The target is tyrosine decarboxylase from flowering plants (Mesangiospermae).

Target sequence: MWLVLRCYGIQGLRDHIRSHVRMAEAFEKMVKADERFKVVTDRKFALVCFRLRSQDKFGGADKQAANRLNRRLLEEVNAATSGPYMSSATVGGMFILRCAIGSTLTEEHHVSDAWKVVQDQATIILRNN

Starting minibinder sequence: DEEEEIDLDLTEEEIEHYIEALDFDIDVLAQNKNLSSKKLESILSNIKFNARIIKAYFIQKANQ

This is the structural model for those sequences.
């Protein structure tokens, strides 16, 4: 927490946390606005958990296909030279994507650009599925 | 050098934010082999920063 934090002190650090929460709120709103995606848990601080929805509306085999699509999305996004980096988890057999805003994104004006990268990769993946 | 101790009075909720960020960054490293050099460098920098905040918090708590 190099020189900048020492200049701002504890209040500066709290302002950074608040900024991360605001960015996460914006990111979560963008995820909810794209019908291909679902936010899978309530947001905790600056961590947004989401996934691509199942493309087949019925059947258990749909879960495995959706998990493969989400794993591919994670790989393509993390390999890109721009955009966010993400982690994953498996909850109830569902492969979900986790994005800790403030770690992967540090500037509020970059949130929409970062989401665009995720959206573009999802478009490619869904087209080629 | 720049590893001076920082004396912070954060709440438990505020410190949990930094612990979650640290856990997230470690997960990204463990789960991915093909991160760009820029992303890898950013992740390592973030881990160092978050770990220092967490350390400072617990040092301060131990003194209470």
């Amino acid at each position: 927490m190099w020189l900048v934090l020492r200049c701002y002190g504890i209040q500066g650090l709290r302002d950074h946390i608040r900024s991360h929460v605001r960015m996460a709120e914006a990111f979560e709103k963008m995820v909810k606005a794209d019908e291909r995606f679902k936010v899978v848990t309530d947001r905790k601080f600056a961590l947004v958990c989401f996934r691509l929805r199942s493309q087949d509306k019925f059947g258990g085999a749909d879960k495995q296909a959706a998990n493969r699509l989400n794993r591919r999305l994670l790989e393509e996004v993390n390999a890109a030279t721009s955009g966010p980096y993400m982690s994953s988890a498996t909850v109830g057999g569902m492969f979900i994507l986790r994005c800790a805003i403030g770690s992967t994104l540090t500037e509020e004006h970059h949130v929409s650009d970062a989401w665009k990268v995720v959206q573009d990769q999802a478009t490619i993946i869904l087209r080629n599925n | 050098d720049e590893e001076e101790e920082i004396d912070l009075d954060l709440t438990e909720e505020e410190i949990e934010h930094y612990i979650e960020a640290l856990d997230f960054d470690i997960d990204v490293l463990a789960q991915n082999k093909n991160l760009s050099s820029k992303k890898l460098e950013s992740i390592l920098s973030n881990i160092k920063f978050n770990a220092r905040i967490i350390k400072a918090y617990f040092i301060q708590k131990a003194n209470q």

All structures and shifts in binding described here are computed predictions, and none has been checked by experiment.

## Mutant 1: positions 10, 23 and 39

The starting design, the first parent, receives leucine 10 to valine, aspartate 23 to proline and lysine 39 to tryptophan. Leu10 rests on target Ile10, and Asp23 grazes target Arg98. Lys39 lies against target Tyr85 and hydrogen bonds to the target backbone at Val77, Ala80, Ser82 and Pro84.

If these changes are applied, binding is predicted to fall sharply. No reliable pose emerges. Tryptophan cannot reproduce lysine's bonding, and proline probably disturbs the first helix, but their effects cannot be separated.

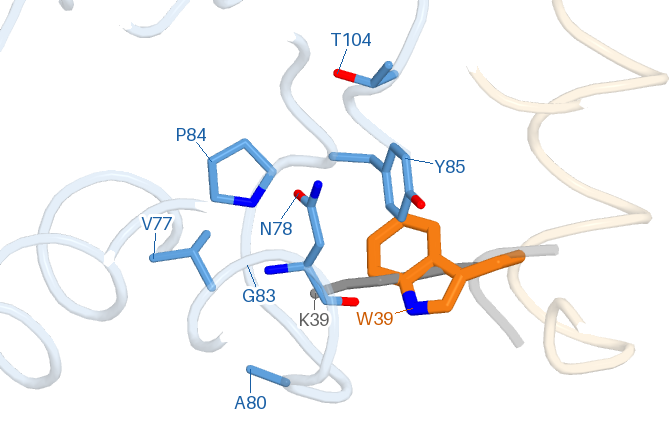
Lysine 39 to tryptophan, with the old side chain gray, the new one orange and target residues, including Val77, Pro84 and Tyr85, blue. Dashes in these pictures mark polar contacts in a single prediction; some don't hold up in repeat predictions, and the text doesn't count them.

## Mutant 2: positions 18 and 49

The changes are tyrosine 18 to methionine and phenylalanine 49 to methionine. The original rings touch target Ile17 and Met1, respectively.

In the model, the binder engages the target as before, and the parent stays. Each methionine keeps its predecessor's partner, suggesting that a flexible nonpolar chain can stand in for either ring.

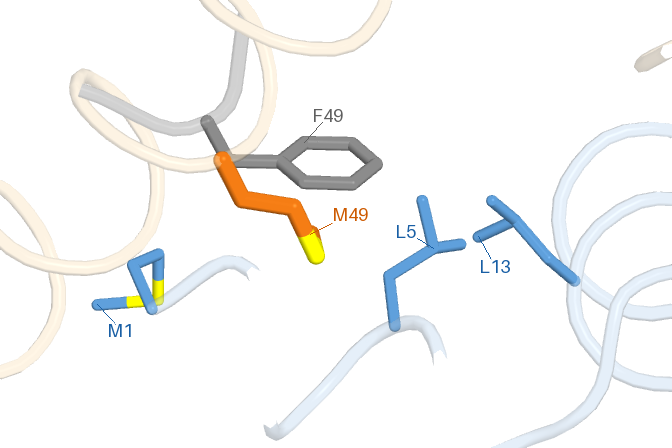
Phenylalanine 49 to methionine, near target Met1, Leu5 and Leu13.

## Mutant 3: position 49

Phenylalanine 49 to methionine is now made alone, replacing the ring that meets target Met1.

This mutant is predicted to bind about as strongly as the parent and is not kept. Met49 only brushes target His16, so the Met1 contact appears to be worth little.

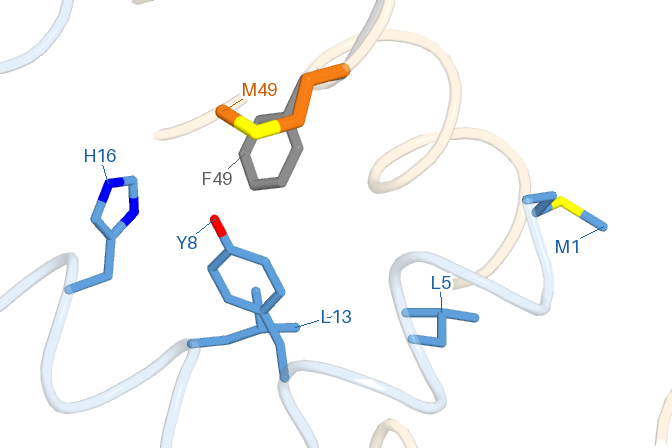
Phenylalanine 49 to methionine, with target Met1, Tyr8 and His16.

## Mutant 4: positions 18, 34 and 49

This mutant combines tyrosine 18 to alanine, asparagine 34 to serine and phenylalanine 49 to tyrosine. On the target, Tyr18 touches Ile17, Asn34 skims Asn78 and Ala79, and Phe49 meets Met1.

With these changes, binding is expected to stay flat, and the parent remains. Ala18 loses contact, Ser34 stays peripheral and Tyr49 finds target Tyr8, while binder His17 lets go of target His20. The lost contacts may be minor or offset by the new one.

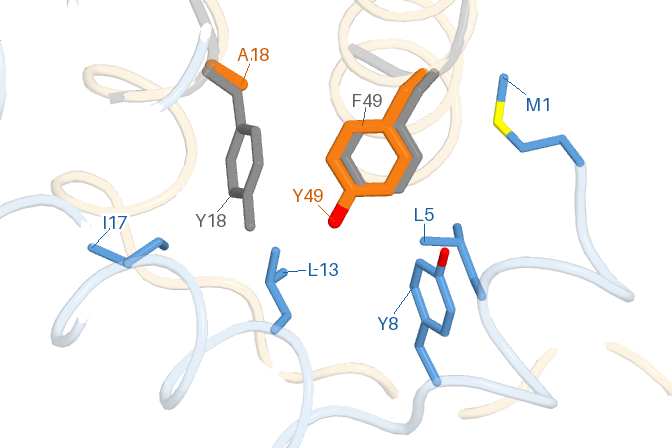
Phenylalanine 49 to tyrosine and tyrosine 18 to alanine, with target Met1, Tyr8 and Ile17.

## Mutant 5: position 35

Leucine 35 to aspartate alters a binder loop residue that leans on target Asn78.

The binder is now predicted to bind far less readily, and the change is dropped. No dependable complex is modelled. A short, charged side chain probably gives up leucine's packing and is costly to strip of water.

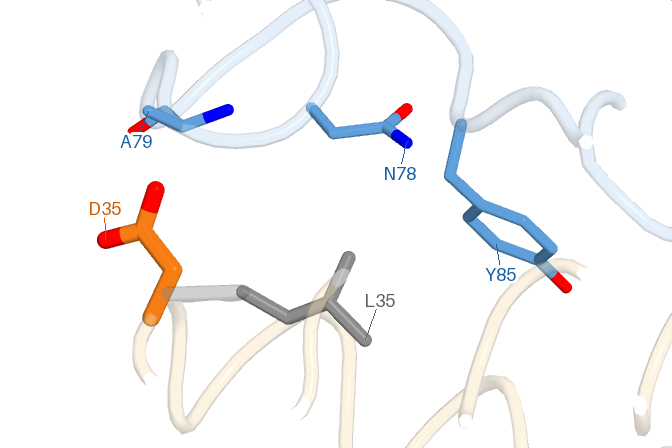
Leucine 35 to aspartate, laid onto the parent's pose beside target Asn78, Ala79 and Tyr85.

## Mutant 6: positions 23, 39 and 52

Aspartate 23 to leucine accompanies lysine 39 to arginine and arginine 52 to lysine. Asp23 and Arg52 lightly touch target Arg98 and Met1, respectively, while Lys39 bonds to the target backbone between Val77 and Pro84.

This mutant is computed to bind more weakly than the parent and is set aside. Leu23 has no lasting partner, and Lys52 stays marginal. Arg39 keeps the backbone bonds and extends them to target Asn78 and Gly83, so its contacts do not explain the decline. Binder Leu8 and Leu10 both leave target Ile10, which may contribute.

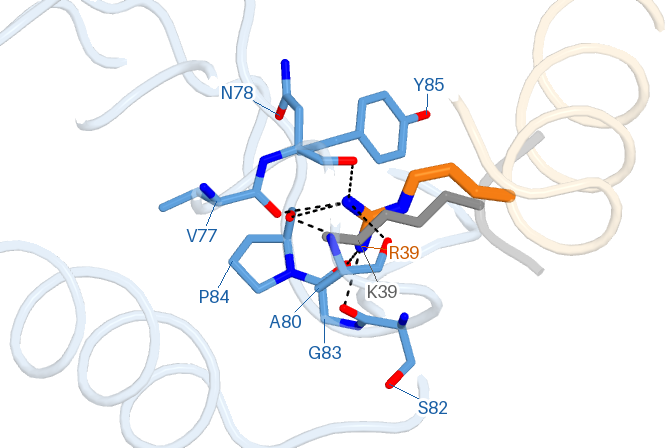
Lysine 39 to arginine, among target Val77, Asn78, Ser82 and Tyr85.

## Mutant 7: positions 3, 34 and 42

The changes are glutamate 3 to tyrosine, asparagine 34 to phenylalanine and serine 42 to arginine. Glu3 has no regular partner. Asn34 just reaches target Asn78 and Ala79, as Ser42 does target Tyr85 and Ser103.

If all three are applied, predicted binding goes up, and this mutant becomes the parent. Tyr3 rests on target Leu5, and Phe34 forms a backbone-to-backbone hydrogen bond with target Ala79. Nearby, binder Ser36 gains bonds to the backbone of target Asn78 and Ala80. Arg42 lies against target Tyr85 and Thr104 and bonds to the latter's backbone. Arginine's reach and a better seated loop are both plausible causes.

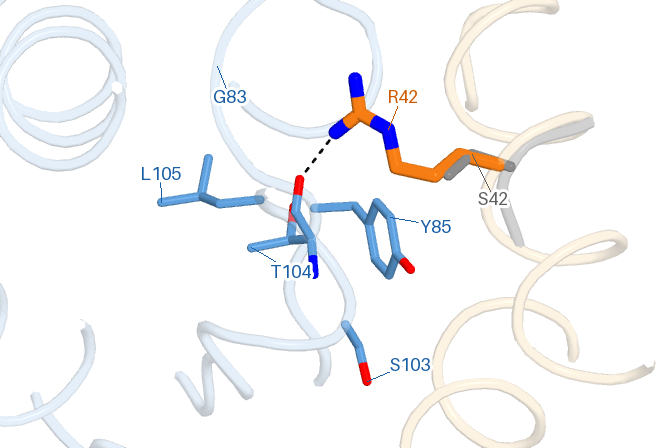
Serine 42 to arginine, with target Tyr85, Ser103 and Thr104.

## Mutant 8: positions 13, 17 and 35

Glutamate 13 to lysine joins histidine 17 to aspartate and leucine 35 to asparagine. Glu13 grazes target Phe45, and Leu35 covers target Asn78. His17 sits against target Ile17 and His20, hydrogen bonding to the latter.

The modelled binder now engages the target far less readily, with no trustworthy pose, and is discarded. As in mutant 5, a polar group replaces Leu35, though a carboxylate beside target Ile17 could also be costly.

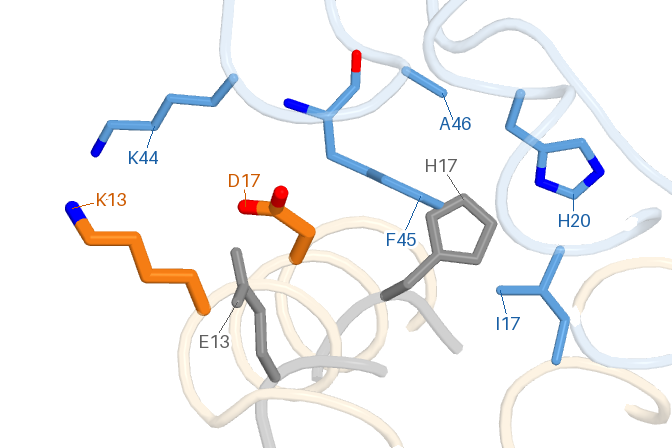
Histidine 17 to aspartate and glutamate 13 to lysine, with target Ile17, His20 and Phe45.

## Mutant 9: positions 10, 25 and 35

Here the changes are leucine 10 to lysine, aspartate 25 to isoleucine and leucine 35 to phenylalanine. The leucines touch target Ile10 and Asn78, respectively, and Asp25 hydrogen bonds to target Tyr85.

This mutant is predicted to bind much more weakly than the parent, which stays. It cannot be placed with confidence. A charge beside a nonpolar patch, a lost hydrogen bond and a crowded loop are all possible reasons.

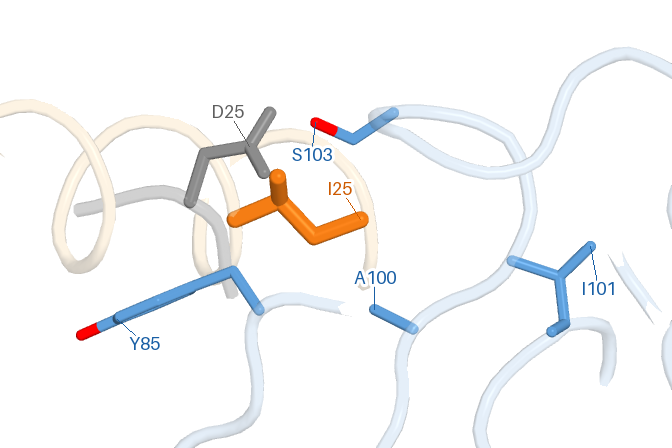
Aspartate 25 to isoleucine, near target Tyr85, Ala100 and Ser103.

## Mutant 10: position 45

Serine 45 to lysine lengthens a residue on the binder's second helix that has no consistent target contact.

With this change, binding is expected to hold level, and serine is retained. Lysine also finds no partner, presumably remaining in solvent.

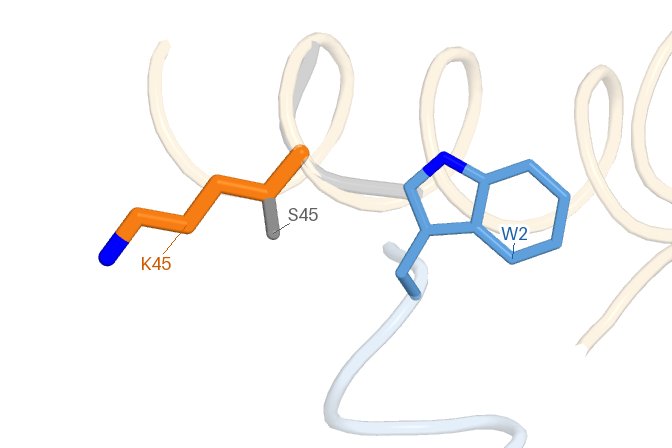
Serine 45 to lysine, with target Trp2.

## Mutant 11: position 50

Asparagine 50 to tyrosine alters another residue of that helix without a steady target partner.

The binder is now predicted to bind more readily and becomes the parent. Tyr50 hydrogen bonds to target Ser103, its ring apparently spanning a gap that asparagine cannot. In a later parent it rests on target His16 instead, so filling space may matter as much as the bond.

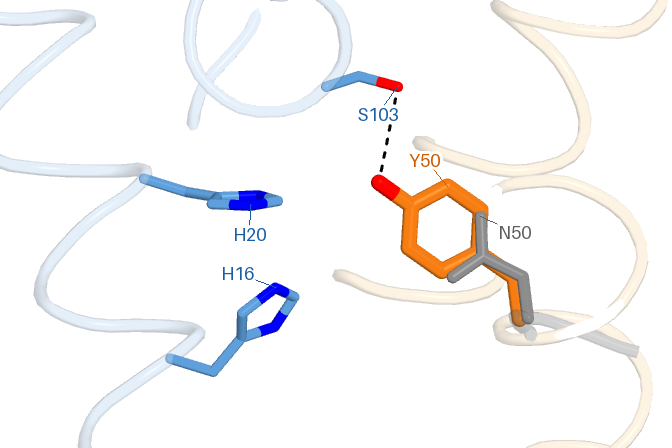
Asparagine 50 to tyrosine, with target His16, His20 and Ser103.

## Mutant 12: positions 31, 34 and 42

Glutamine 31 to glutamate comes with two reversions, phenylalanine 34 to asparagine and arginine 42 to serine. Gln31 touches target Ser87 and hydrogen bonds to target Ser88, and Phe34 makes its backbone bond with target Ala79. Arg42 now lies along target Tyr85, Leu105 and Thr106, bonding to the nearby backbone.

This mutant is computed to bind far more weakly than the parent and is dropped. Glu31 preserves the Ser88 bonds, whereas Asn34 and Ser42 make only glancing contact. The reversions are therefore the likelier cause, although the new charge may add to the cost.

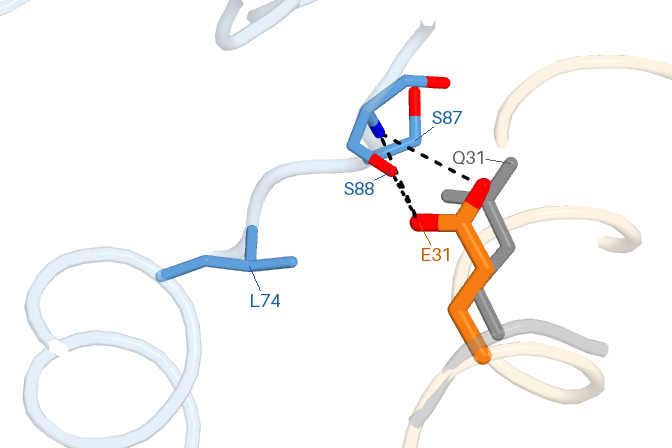
Glutamine 31 to glutamate, with target Leu74, Ser87 and Ser88.

## Mutant 13: position 25

Aspartate 25 to phenylalanine replaces a side chain that, in this parent, hydrogen bonds to target Tyr85 and Ser103.

If the change is made, predicted binding goes down, so aspartate stays. Phe25 touches the same residues without bonding to them, and binder Arg42 loses its packing against target Tyr85. Nonpolar contact seems a poor substitute for a polar partner to these hydroxyl groups.

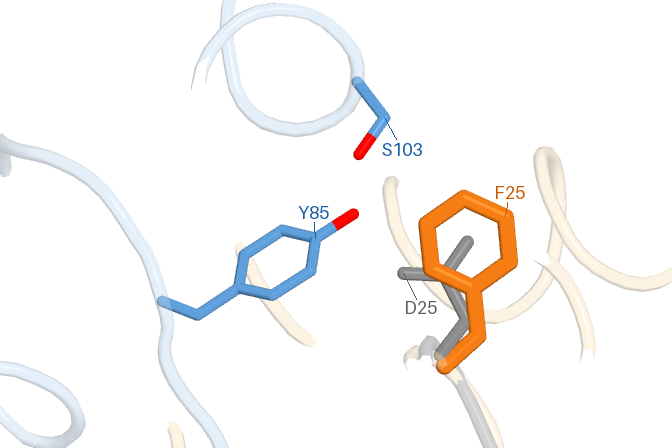
Aspartate 25 to phenylalanine, beside target Tyr85 and Ser103.

## Mutant 14: position 3

Tyrosine 3 to leucine alters the binder's N-terminal loop, where the ring currently rests on target Trp2.

The binder is expected to bind as before, and the parent is retained. Leu3 makes no lasting contact. Tyr3 thus seems dispensable, which points to positions 34 and 42 for the gain in mutant 7.

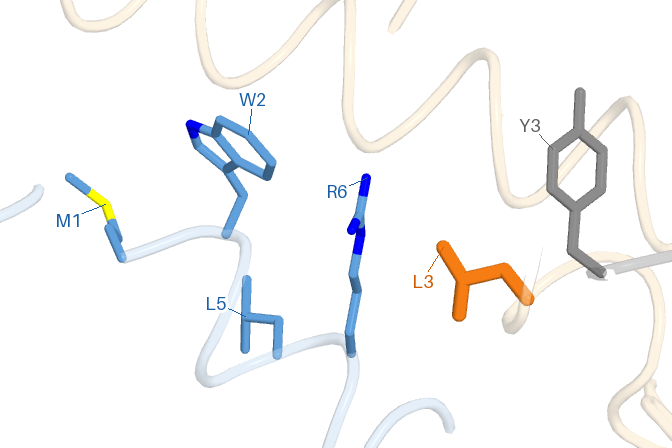
Tyrosine 3 to leucine, with target Met1, Trp2, Leu5 and Arg6.

## Mutant 15: positions 17 and 25

Histidine 17 to phenylalanine is paired with aspartate 25 to histidine. His17 touches target Ile17 and bonds to target His20, while Asp25 bonds to target Tyr85 and Ser103.

This mutant is predicted to bind more strongly than the parent and replaces it. Phe17 gives up the hydrogen bond but keeps both neighbors and adds target Phe45, a setting that should suit a nonpolar ring. His25 packs against target Tyr85 and, unlike Phe25, still bonds to it. Either change, or both, may account for the gain.

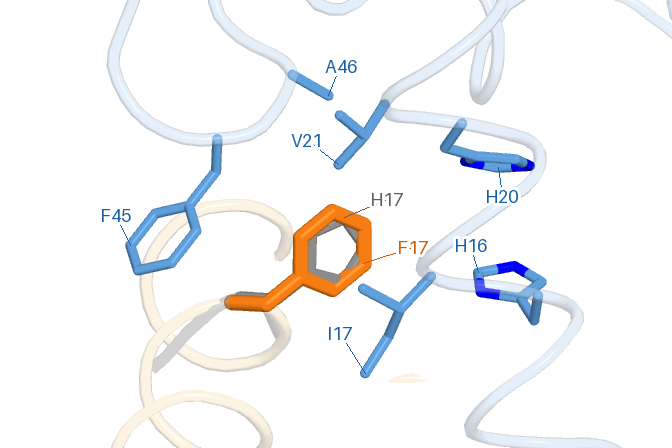
Histidine 17 to phenylalanine, among target Ile17, His20 and Phe45.

## Mutant 16: positions 24 and 50

The changes are phenylalanine 24 to lysine and tyrosine 50 to phenylalanine. Phe24 nestles among target Leu47, Tyr85, Met86, Ser87, Cys99, Ala100 and Thr104, and Tyr50 touches target His16.

With both applied, predicted binding drops steeply, and neither is kept. No credible pose results. Burying a charge in the largely nonpolar pocket around Phe24 is the probable cause, though the loss of the Tyr50 hydroxyl is not tested separately.

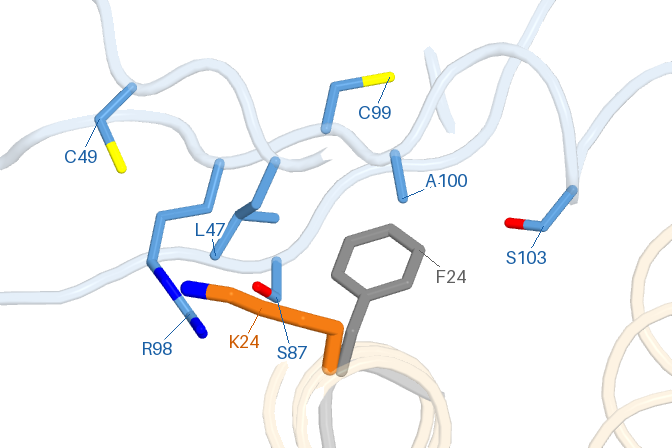
Phenylalanine 24 to lysine, laid onto the parent's pose among target Leu47, Ser87, Cys99 and Ala100.

## Mutant 17: positions 16, 34 and 39

This mutant carries glutamate 16 to glutamine, phenylalanine 34 to tryptophan and lysine 39 to tyrosine. Glu16 forms a salt bridge with target Lys44 and touches target Phe45. Phe34 bonds to the target backbone at Ala79, and Lys39 at Val77, Ala80, Ser82 and Pro84.

The binder is now computed to bind much less readily, so the parent stands. Gln16 keeps Phe45 but loses the salt bridge, and Trp34 loses the Ala79 bond. Tyr39 packs broadly and bonds to the backbone of target Ser82, Gly83 and Pro84. Its neutral hydroxyl probably serves clustered carbonyls less well than lysine's ammonium group, but all three changes may contribute.

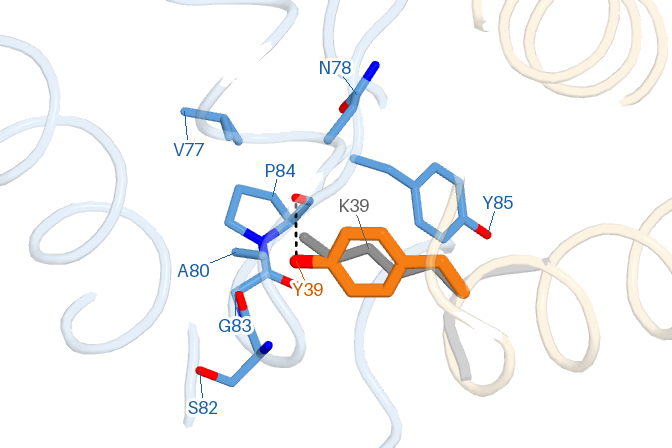
Lysine 39 to tyrosine, with target Val77, Ala80, Ser82 and Pro84.

## Mutant 18: position 5

Glutamate 5 to phenylalanine replaces a binder loop residue with no settled target contact.

This mutant is predicted to bind about as strongly as the parent and is not adopted. Phe5 reaches target Tyr8 and Leu13, but binder Ile6, Asp9 and Phe49 lose contacts with target Leu5, Arg14 and Val4, respectively. The loop seems to trade one arrangement for another.

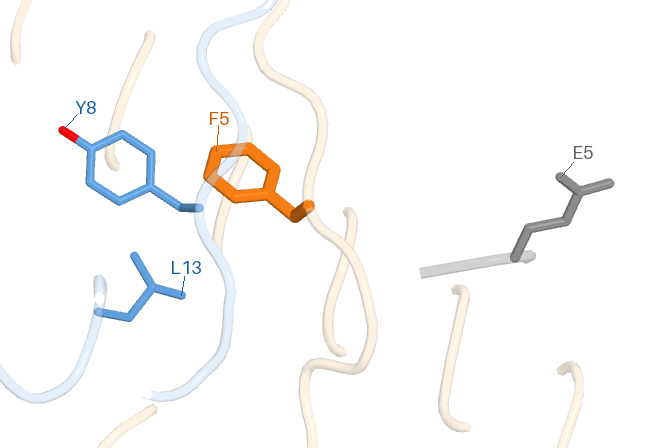
Glutamate 5 to phenylalanine near target Tyr8 and Leu13, with the parent laid onto the new pose.

## Mutant 19: position 9

Aspartate 9 to asparagine removes the charge from a binder residue whose backbone hydrogen bonds to target Arg14.

If it is applied, binding is expected to stay flat, and the parent is kept. Asn9 makes the same bond, which apparently needs no charge on the side chain.

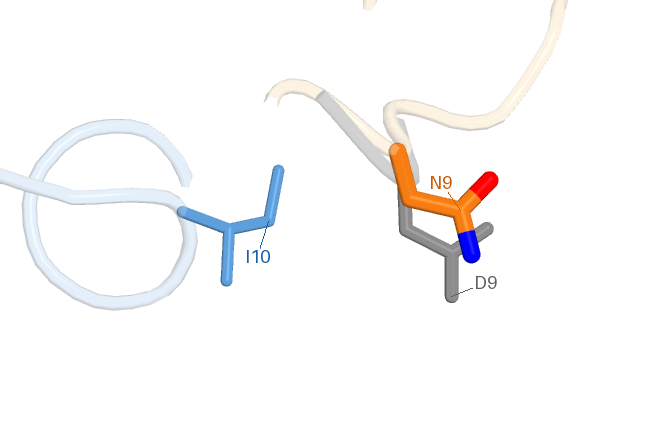
Aspartate 9 to asparagine, with target Ile10.

## What the target favors

The best design overall is mutant 15, predicted to bind far more strongly than the start. It carries Tyr3, Phe34 and Arg42 from mutant 7, Tyr50 from mutant 11, and its own Phe17 and His25.

Final sequence: DEYEEIDLDLTEEEIEFYIEALDFHIDVLAQNKFLSSKKLERILSNIKFYARIIKAYFIQKANQ

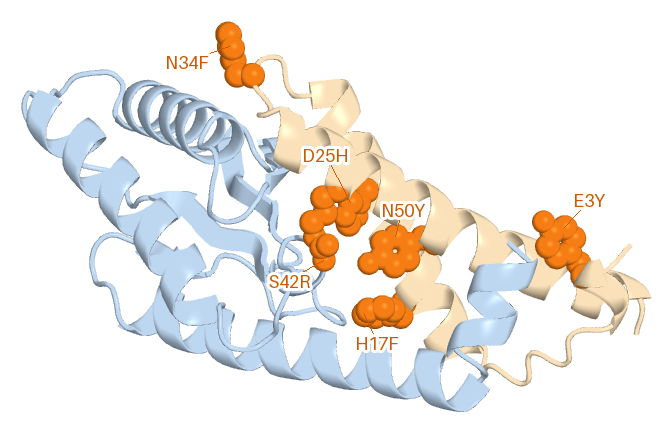
The final complex, with the target pale blue, the binder pale orange and side chains that differ from the start as orange spheres.

On the binder's first helix, the predictions favor a nonpolar ring at 24, in the pocket by target Met86 and Cys99. They also favor phenylalanine at 17, against target Ile17 and Phe45, together with a residue at 25 that can hydrogen bond to target Tyr85. In the connecting loop, they favor leucine at 35 and backbone bonds from 34 and 36 to target Asn78 through Ala80. On the second helix, they favor lysine at 39 for the target's backbone carbonyls, arginine at 42 along target Tyr85, and tyrosine at 50. Only the gain at 50 is isolated by a single change.

The predictions argue against aspartate at 35 and phenylalanine at 25. Less directly, they argue against charge at 17 or 24, proline within the first helix and bulkier replacements for Lys39. The changes tried at 5, 9, 18, 45 and 49, like leucine at 3, make little predicted difference even when they add contacts.